The starting design is an antibody Fv that sits with its heavy chain against strand residues of a bacterial UBP-type domain-containing protein and its light chain against nearby loops.

Target sequence: MDLDGACTHINALGAVTRPKKLECEDCIKIGADWVHLRTCQTCGGTRCCDSSPNRHASRHAKSSGHPVVSSAEPGERWLYCYPDDNAAEY

Starting design: VH: QVQLQESGPGLVKPSQTLSLTCSFSGFSFKASLAVVGWIRQPSGKGLEWLAHIDWSGATEYNPSLKSRLTISKDTSKNQVSLKITSVTAADTAVYFCAHSRIYDDDRNYWGQGTLVTVSS VL: DIQMTQSTSSLSASVGDRVTITCRASQSISNRLNWYQQKPGKAVKLLIYYASNLASGVPSRFSGSGSGTDYTLTISSLQQEDFATYFCQQLYSYPPTFGQGTKLEIK

Co-folded model of the target and the binder:
């Protein structure tokens, strides 16, 4: 991609991966709730945001090294890179 | 690290336009999808949200004050400005600017505030 | 506008006490509620977001709870540095309104 102000991790994406389901895949396994959803742009998994009790998306980014998530919320079109603390609208 | 600092005239006469500037560092509007807003606090009273402006230039205003408010940004100078027209004694307050990001609910940052007195 | 009411304007407590500050919204706000700490001459500090989540860098003695219209901020063991004014804010609808504040005084 060629997004103005975006870091190299974000601009390395060819296309934005969308969620298959609007649910946190890790929360489902334990019966937990979430607030908002993020979709990993490396593996395609959808996980809960840091406003959620379990913060699965950021934990996944730290443990896997996968750098970029998209918002999985309807109507939101933005990407966030954890290592670079950088975001871009697409 | 995100920092914000308000500056203003200190003293403004009734009916004049109050101009405030928020100078910031530690973020880029576009690269961080930032939102900067203005909040005021009259002496001994609660906080009142006034306006905000986001990375795209979209604005929101407190409906009770909307006709008197203009918020703008100058990203080349790292500044956000607020103008309040036709001021009265009711506009006497400490004025704060504050920062947030659309993807990060656990952090927002406030300036230390600047006092503006409206007096004849 | 959604009115936010903090019924206690001032509260005195001793170091080590458990302190609870309450905030009531004029309608349900779906946990879109922040708590802030304000000390004279200092930048306002976010303590709690989304009703119950501890903000980055905030000591674990602070906690938030509640739902619907009724929300609380709890300090489990009051410290000397906790002398401040505490505000709630709803972020459910514009304008994002604040409570009037509760001033916490350490005896």
């Amino acid at each position: 991609m060629d997004l103005d102000g975006a870091c190299t991790h974000i601009n390395a994406l060819g296309a934005v991966t969308r969620p298959k389901k609007l649910e946190c895949e890790d929360c489902i396994k334990i019966g937990a709730d979430w607030v908002h959803l993020r979709t990993c742009q490396t593996c395609g998994g959808t996980r809960c945001c840091d406003s959620s009790p379990n913060r699965h998306a950021s934990r996944h980014a730290k443990s896997s090294g996968h750098p970029v998530v998209s918002s999985a919320e309807p109507g939101e079109r933005w990407l966030y890179c954890y290592p670079d603390d950088n975001a871009a609208e697409y | 690290q995100v920092q914000l600092q308000e500056s203003g005239p200190g003293l403004v006469k009734p009916s004049q336009t109050l101009s405030l500037t928020c100078s910031f560092s530690g973020f880029s509007f576009k690269a961080s999808l930032a939102v900067v807003g203005w909040i005021r606090q009259p002496s001994g009273k609660g906080l009142e949200w006034l306006a905000h402006i986001d990375w795209s230039g979209a604005t929101e205003y407190n409906p009770s004050l909307k006709s008197r408010l203009t918020i703008s940004k100058d990203t080349s100078k790292n500044q956000v400005s607020l103008k309040i027209t036709s001021v009265t004694a009711a506009d006497t307050a400490v004025y704060f600017c504050a920062h947030s990001r659309i993807y990060d609910d656990d952090r927002n940052y406030w300036g230390q505030g600047t006092l503006v007195t409206v007096s004849s | 506008d959604i009115q936010m009411t903090q019924s206690t304007s001032s509260l005195s407590a001793s170091v080590g006490d458990r302190v609870t500050i309450t905030c009531r919204a004029s309608q349900s706000i779906s946990n879109r509620l922040n708590w802030y700490q304000q000390k004279p001459g200092k930048a306002v500090k976010l303590l709690i977001y989304y009703a119950s989540n501890l903000a980055s860098g905030v000591p674990s003695r602070f906690s938030g709870s509640g739902s619907g219209t009724d929300y609380t901020l709890t300090i489990s063991s009051l410290q000397q540095e906790d002398f401040a004014t505490y505000f709630c804010q709803q972020l459910y609808s514009y304008p994002p309104t604040f409570g009037q504040g509760t001033k916490l005084e350490i005896k």

Antibody residues carry H: or L: for the heavy or light chain and are numbered sequentially along each; target residues have no prefix. H:L33, H:I102 and H:Y103 gather around W78. The H:A31 backbone hydrogen-bonds to N86 and A87, H:W55 bonds to E89, and H:R101 forms a salt bridge with D85. At the loops, H:D105 and L:N53 hydrogen-bond to S51, L:Y49 to D50 and R55, and L:Y50 rests against V35. All structures and binding changes here are a computer model's predictions, not measurements.

Problem: What does H:A58K + H:D106E do to the starting design?

Solution: The calculation favors this variant, which becomes the current lead. Position 58 in CDR-H2 makes no lasting target contact with either side chain. In CDR-H3, the longer glutamate just reaches R55. Charge attraction may help, but neither replacement can be credited alone.

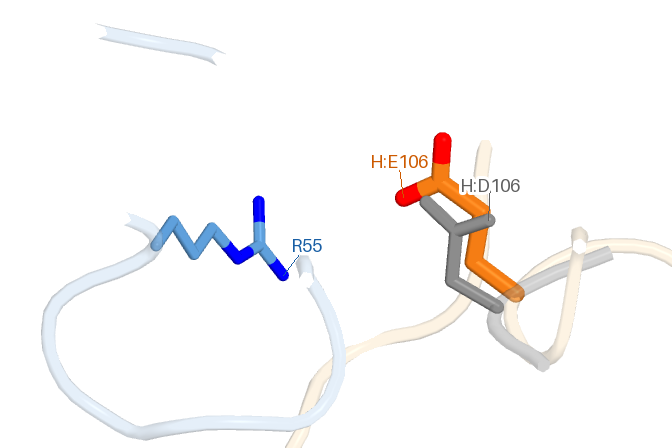
H:D106E beside R55, with the old side chain gray, the new one orange and the target blue. In every panel, a dashed line is a polar contact in that particular model; the discussion ignores those that don't recur across predictions.

Problem: How does H:L33F fare in CDR-H1?

Solution: It is expected to be a much weaker binder. Leucine nestles against W78, A87 and A88, whereas phenylalanine leaves no reliably modelled complex. Both are hydrophobic, so the larger, rigid ring probably fits this space poorly.

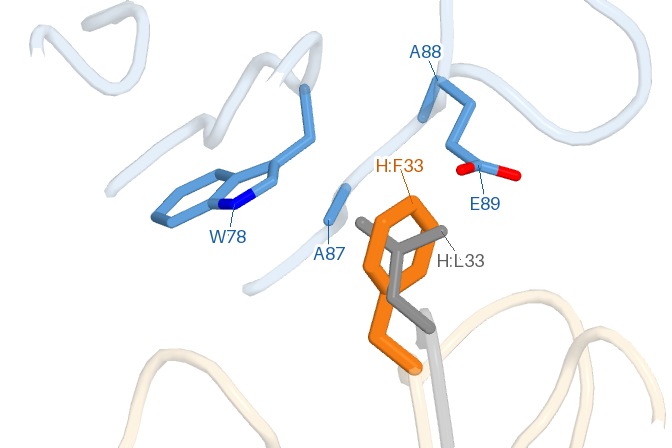
H:L33F with target residues W78, A87, A88 and E89.

Problem: What follows from H:R101N + L:Y50N?

Solution: The pair is disfavored by the calculation. Neutral asparagine in CDR-H3 gives up the D85 salt bridge, while in CDR-L2 the ring lying against V35 becomes an amide that only grazes V35 and S51. L:Y49 also loses its hydrogen bond to R55. Any of these losses could contribute.

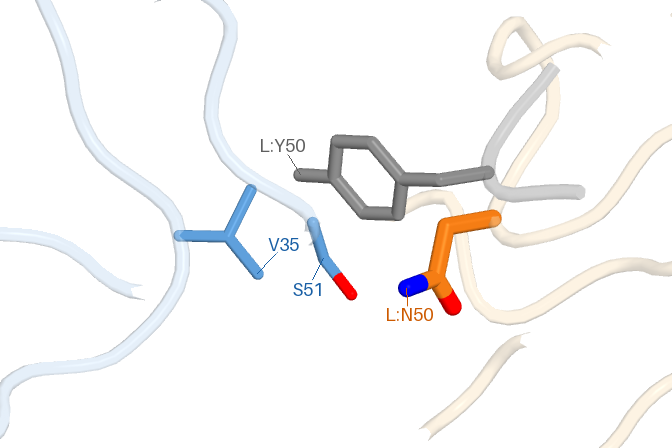
L:Y50N with target residues V35 and S51.

Problem: How does H:L33Y compare with the current lead?

Solution: The calculation strongly disfavors it. With tyrosine replacing the leucine against W78, A87 and A88, the antibody cannot be placed with confidence. As with phenylalanine, aromatic bulk is the likely difficulty.

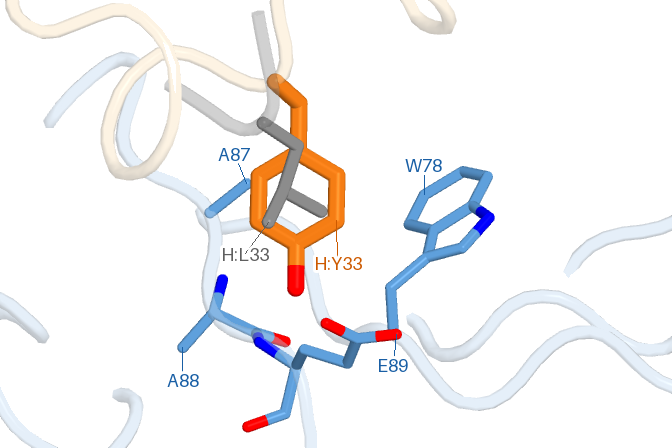
H:L33Y with target residues W78, A87, A88 and E89.

Problem: What happens with H:R101G + L:Y50F?

Solution: A much weaker binder is expected. Glycine removes the charge that pairs with D85 and may loosen CDR-H3; phenylalanine keeps the ring that meets V35 but lacks its hydroxyl. Glycine is the more drastic change, but no dependable pose emerges and the two effects cannot be separated.

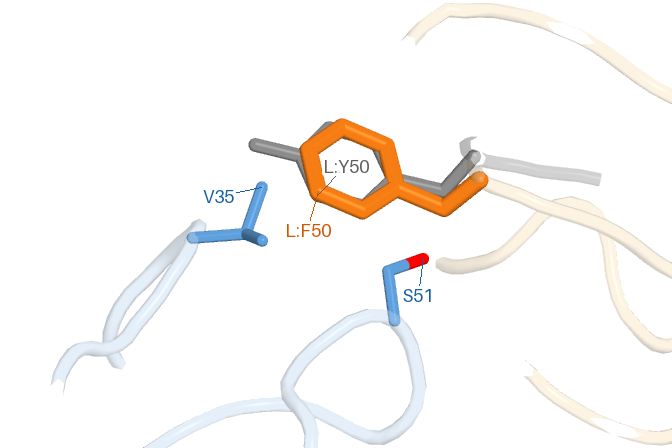
L:Y50F with target residues V35 and S51.

Problem: Where does L:Y49W + L:N53D rank?

Solution: It is heavily disfavored by the calculation. In the current lead, framework residue L:Y49 lies against S51 and bonds to R55, while L:N53 in CDR-L2 bonds to the S51 backbone. The variant's placement is uncertain. Tryptophan lacks the hydroxyl and aspartate the amide donor, so both bonds may suffer.

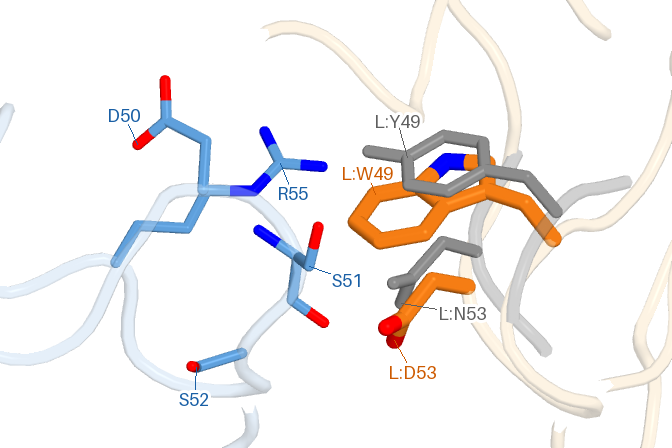
L:Y49W + L:N53D with target residues D50, S51, S52 and R55.

Problem: What is the effect of H:S32N + L:L91H?

Solution: This variant is expected to be a stronger binder, and both replacements are carried forward. Where serine in CDR-H1 has no stable contact, the longer asparagine hydrogen-bonds to the D85 backbone. H:Y103 gains a bond to D85 too. Position 91 in CDR-L3 has no steady partner before or after. The contacts point to asparagine, though an indirect effect of histidine remains possible.

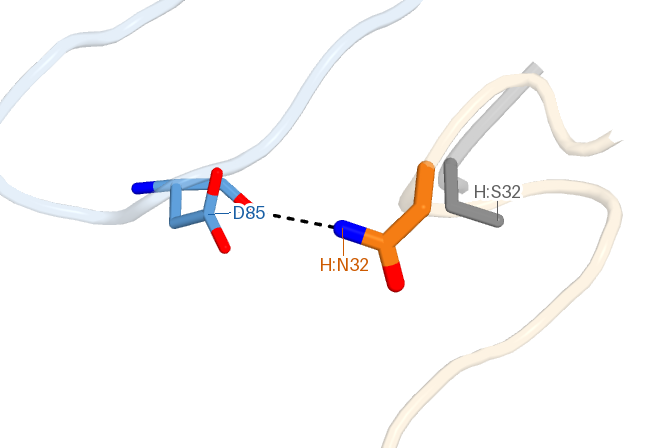
H:S32N with target residue D85.

Problem: What does H:G57D do in CDR-H2?

Solution: It is favored by the calculation and joins the current lead. Neither glycine nor aspartate holds a contact with the target, and elsewhere L:Y50 loses some packing against S51. The contacts do not explain the gain.

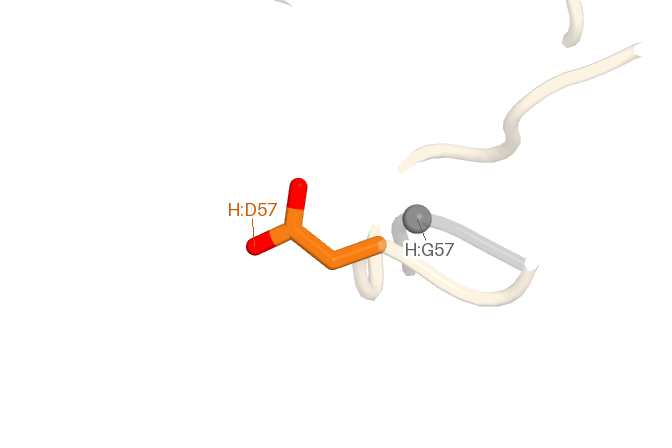
H:G57D, with no target residue near enough to draw.

Problem: How does H:R101K + H:Y103L fare?

Solution: It is expected to bind far more weakly, and no trustworthy pose is found. Lysine keeps the charge facing D85 but lacks arginine's broad hydrogen-bonding head. Leucine cannot reproduce tyrosine's bond to D85 and probably covers W78, Y80 and A87 less well. Either CDR-H3 replacement could be responsible.

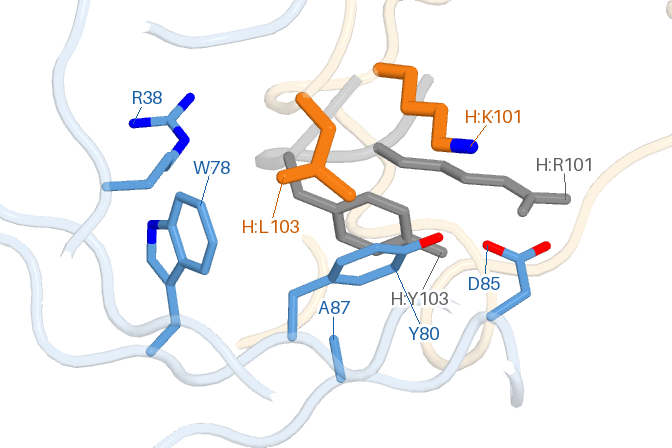
H:R101K + H:Y103L with target residues R38, W78, Y80, D85 and A87.

Problem: What comes of H:L33I + L:Y50R?

Solution: The calculation sharply disfavors the pair and cannot settle on a complex. Isoleucine branches closer to the backbone than leucine, which may spoil the fit against W78, A87 and A88. Arginine brings a charge to where tyrosine meets nonpolar V35. Neither effect is isolated.

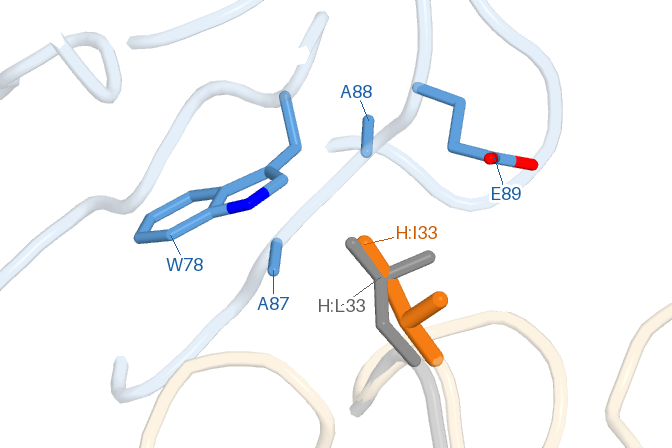
H:L33I with target residues W78, A87, A88 and E89.

Problem: What difference does H:N32D make?

Solution: It yields a much weaker predicted binder. The bond to the D85 backbone disappears, along with those from H:A31 to N86 and H:Y103 to D85. Aspartate resembles asparagine in size, so its lack of a donor and repulsion from acidic D85 are plausible causes.

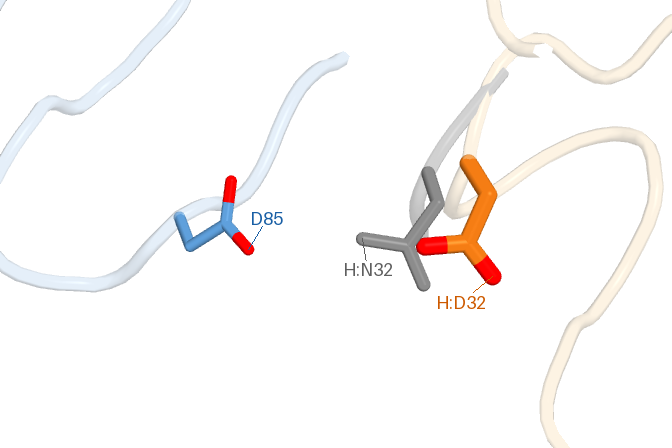
H:N32D with target residue D85.

Problem: How is H:R107Y + L:N53S judged?

Solution: It is strongly disfavored by the calculation. Tyrosine loses the salt bridge that H:R107 in CDR-H3 makes with D85 in the current lead. Serine gives up the bond to the S51 backbone and merely brushes P53. The antibody shifts: H:E106 bonds to S51, L:Y50 bonds to D33 and L:Y49 leans on R55, but CDR-H1 loses contacts with D85, N86 and A88. The new contacts apparently do not compensate.

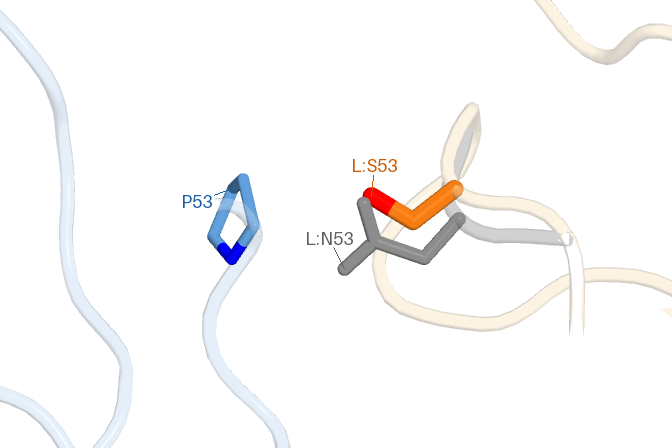
L:N53S near target residue P53, with the old binder laid onto the new pose.

Problem: What happens with H:N32Y + L:Y50N?

Solution: A weaker binder is expected. Tyrosine at 32 only skims D85, losing the backbone bond. Asparagine at 50 trades packing against V35 for a hydrogen bond to S51, which seems too little to offset the two losses.

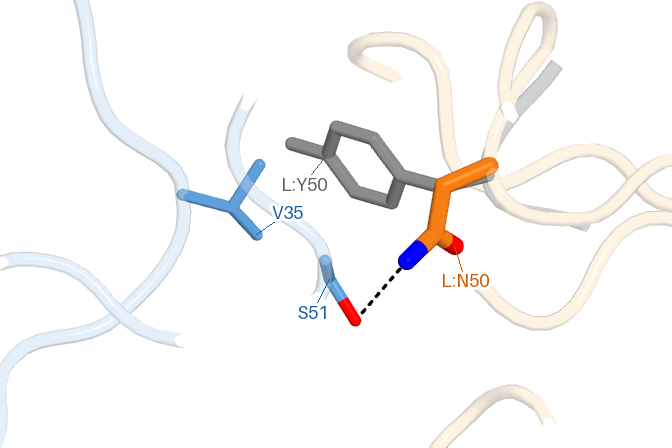
L:Y50N with target residues V35 and S51.

Problem: Where does H:I102L + H:R107Y stand?

Solution: The calculation disfavors it by a wide margin and gives no reliable arrangement. Leucine reshapes the CDR-H3 side chain resting on W78, and tyrosine removes a positive partner of D85. Both variants containing H:R107Y fare badly, which suggests, without proving, that this arginine matters.

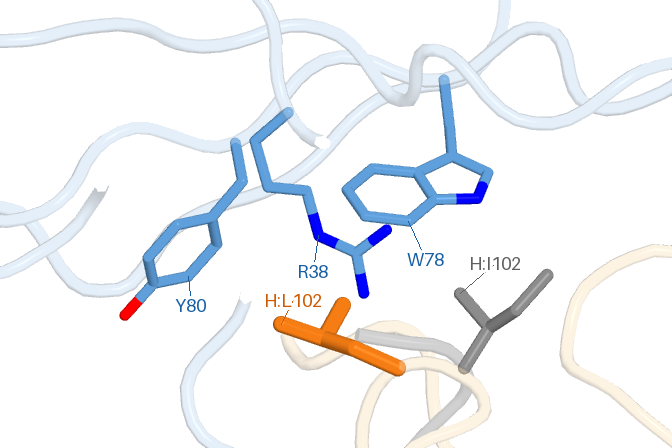
H:I102L with target residues R38, W78 and Y80.

Problem: What is the result of H:I102V + L:N53D?

Solution: This variant is expected to be a far weaker binder. The smaller valine still lies against W78, but aspartate loses the S51 backbone bond, perhaps because it cannot donate a hydrogen. H:Y103 also loses its bond to D85. Either replacement may contribute.

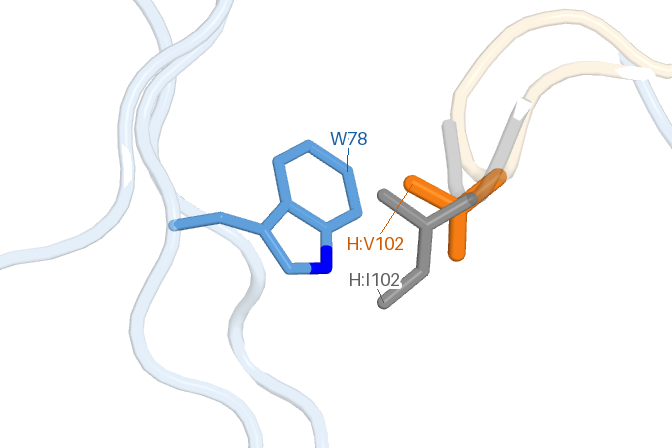
H:I102V with target residue W78.

The best design overall carries H:S32N + H:G57D + H:A58K + H:D106E + L:L91H. It is expected to be a much stronger binder than the start, and its interface is modelled with confidence.

Final design: VH: QVQLQESGPGLVKPSQTLSLTCSFSGFSFKANLAVVGWIRQPSGKGLEWLAHIDWSDKTEYNPSLKSRLTISKDTSKNQVSLKITSVTAADTAVYFCAHSRIYDDERNYWGQGTLVTVSS VL: DIQMTQSTSSLSASVGDRVTITCRASQSISNRLNWYQQKPGKAVKLLIYYASNLASGVPSRFSGSGSGTDYTLTISSLQQEDFATYFCQQHYSYPPTFGQGTKLEIK

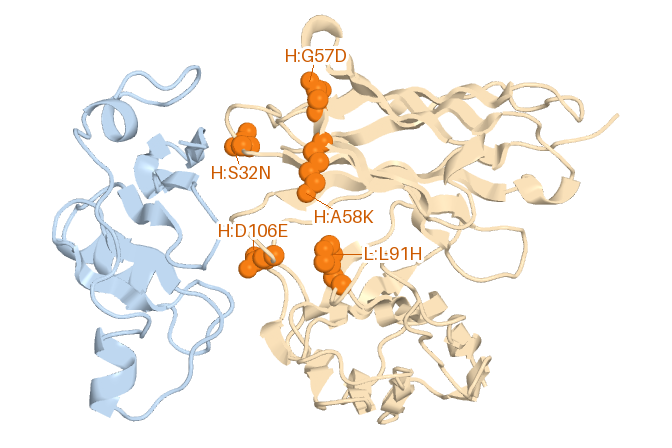
The final complex, with the target pale blue, the binder pale orange and side chains that differ from the start as orange spheres.

The predictions favor a closely fitted hydrophobic patch around W78, made of H:L33, H:I102 and H:Y103. Around D85 they favor positive charges and hydrogen-bond donors: H:R101, H:R107, the H:N32 amide and the H:Y103 hydroxyl. At the target's loops, they prefer tyrosines at L:49 and L:50 and a neutral amide at L:53. The H:A31 backbone bonds, H:W55 at E89, H:D105 at S51 and a salt bridge from H:K30 to D4 complete the interface, though no variant alters these residues. Away from the contacts, aspartate is favored over glycine at H:57.

The clearest things to avoid are aromatic rings at H:33 and a negative charge at H:32. On the less direct evidence of paired replacements, the predictions also discourage replacing either arginine, reshaping the side chains around W78, or giving up the light chain's contacts with V35, S51 and R55.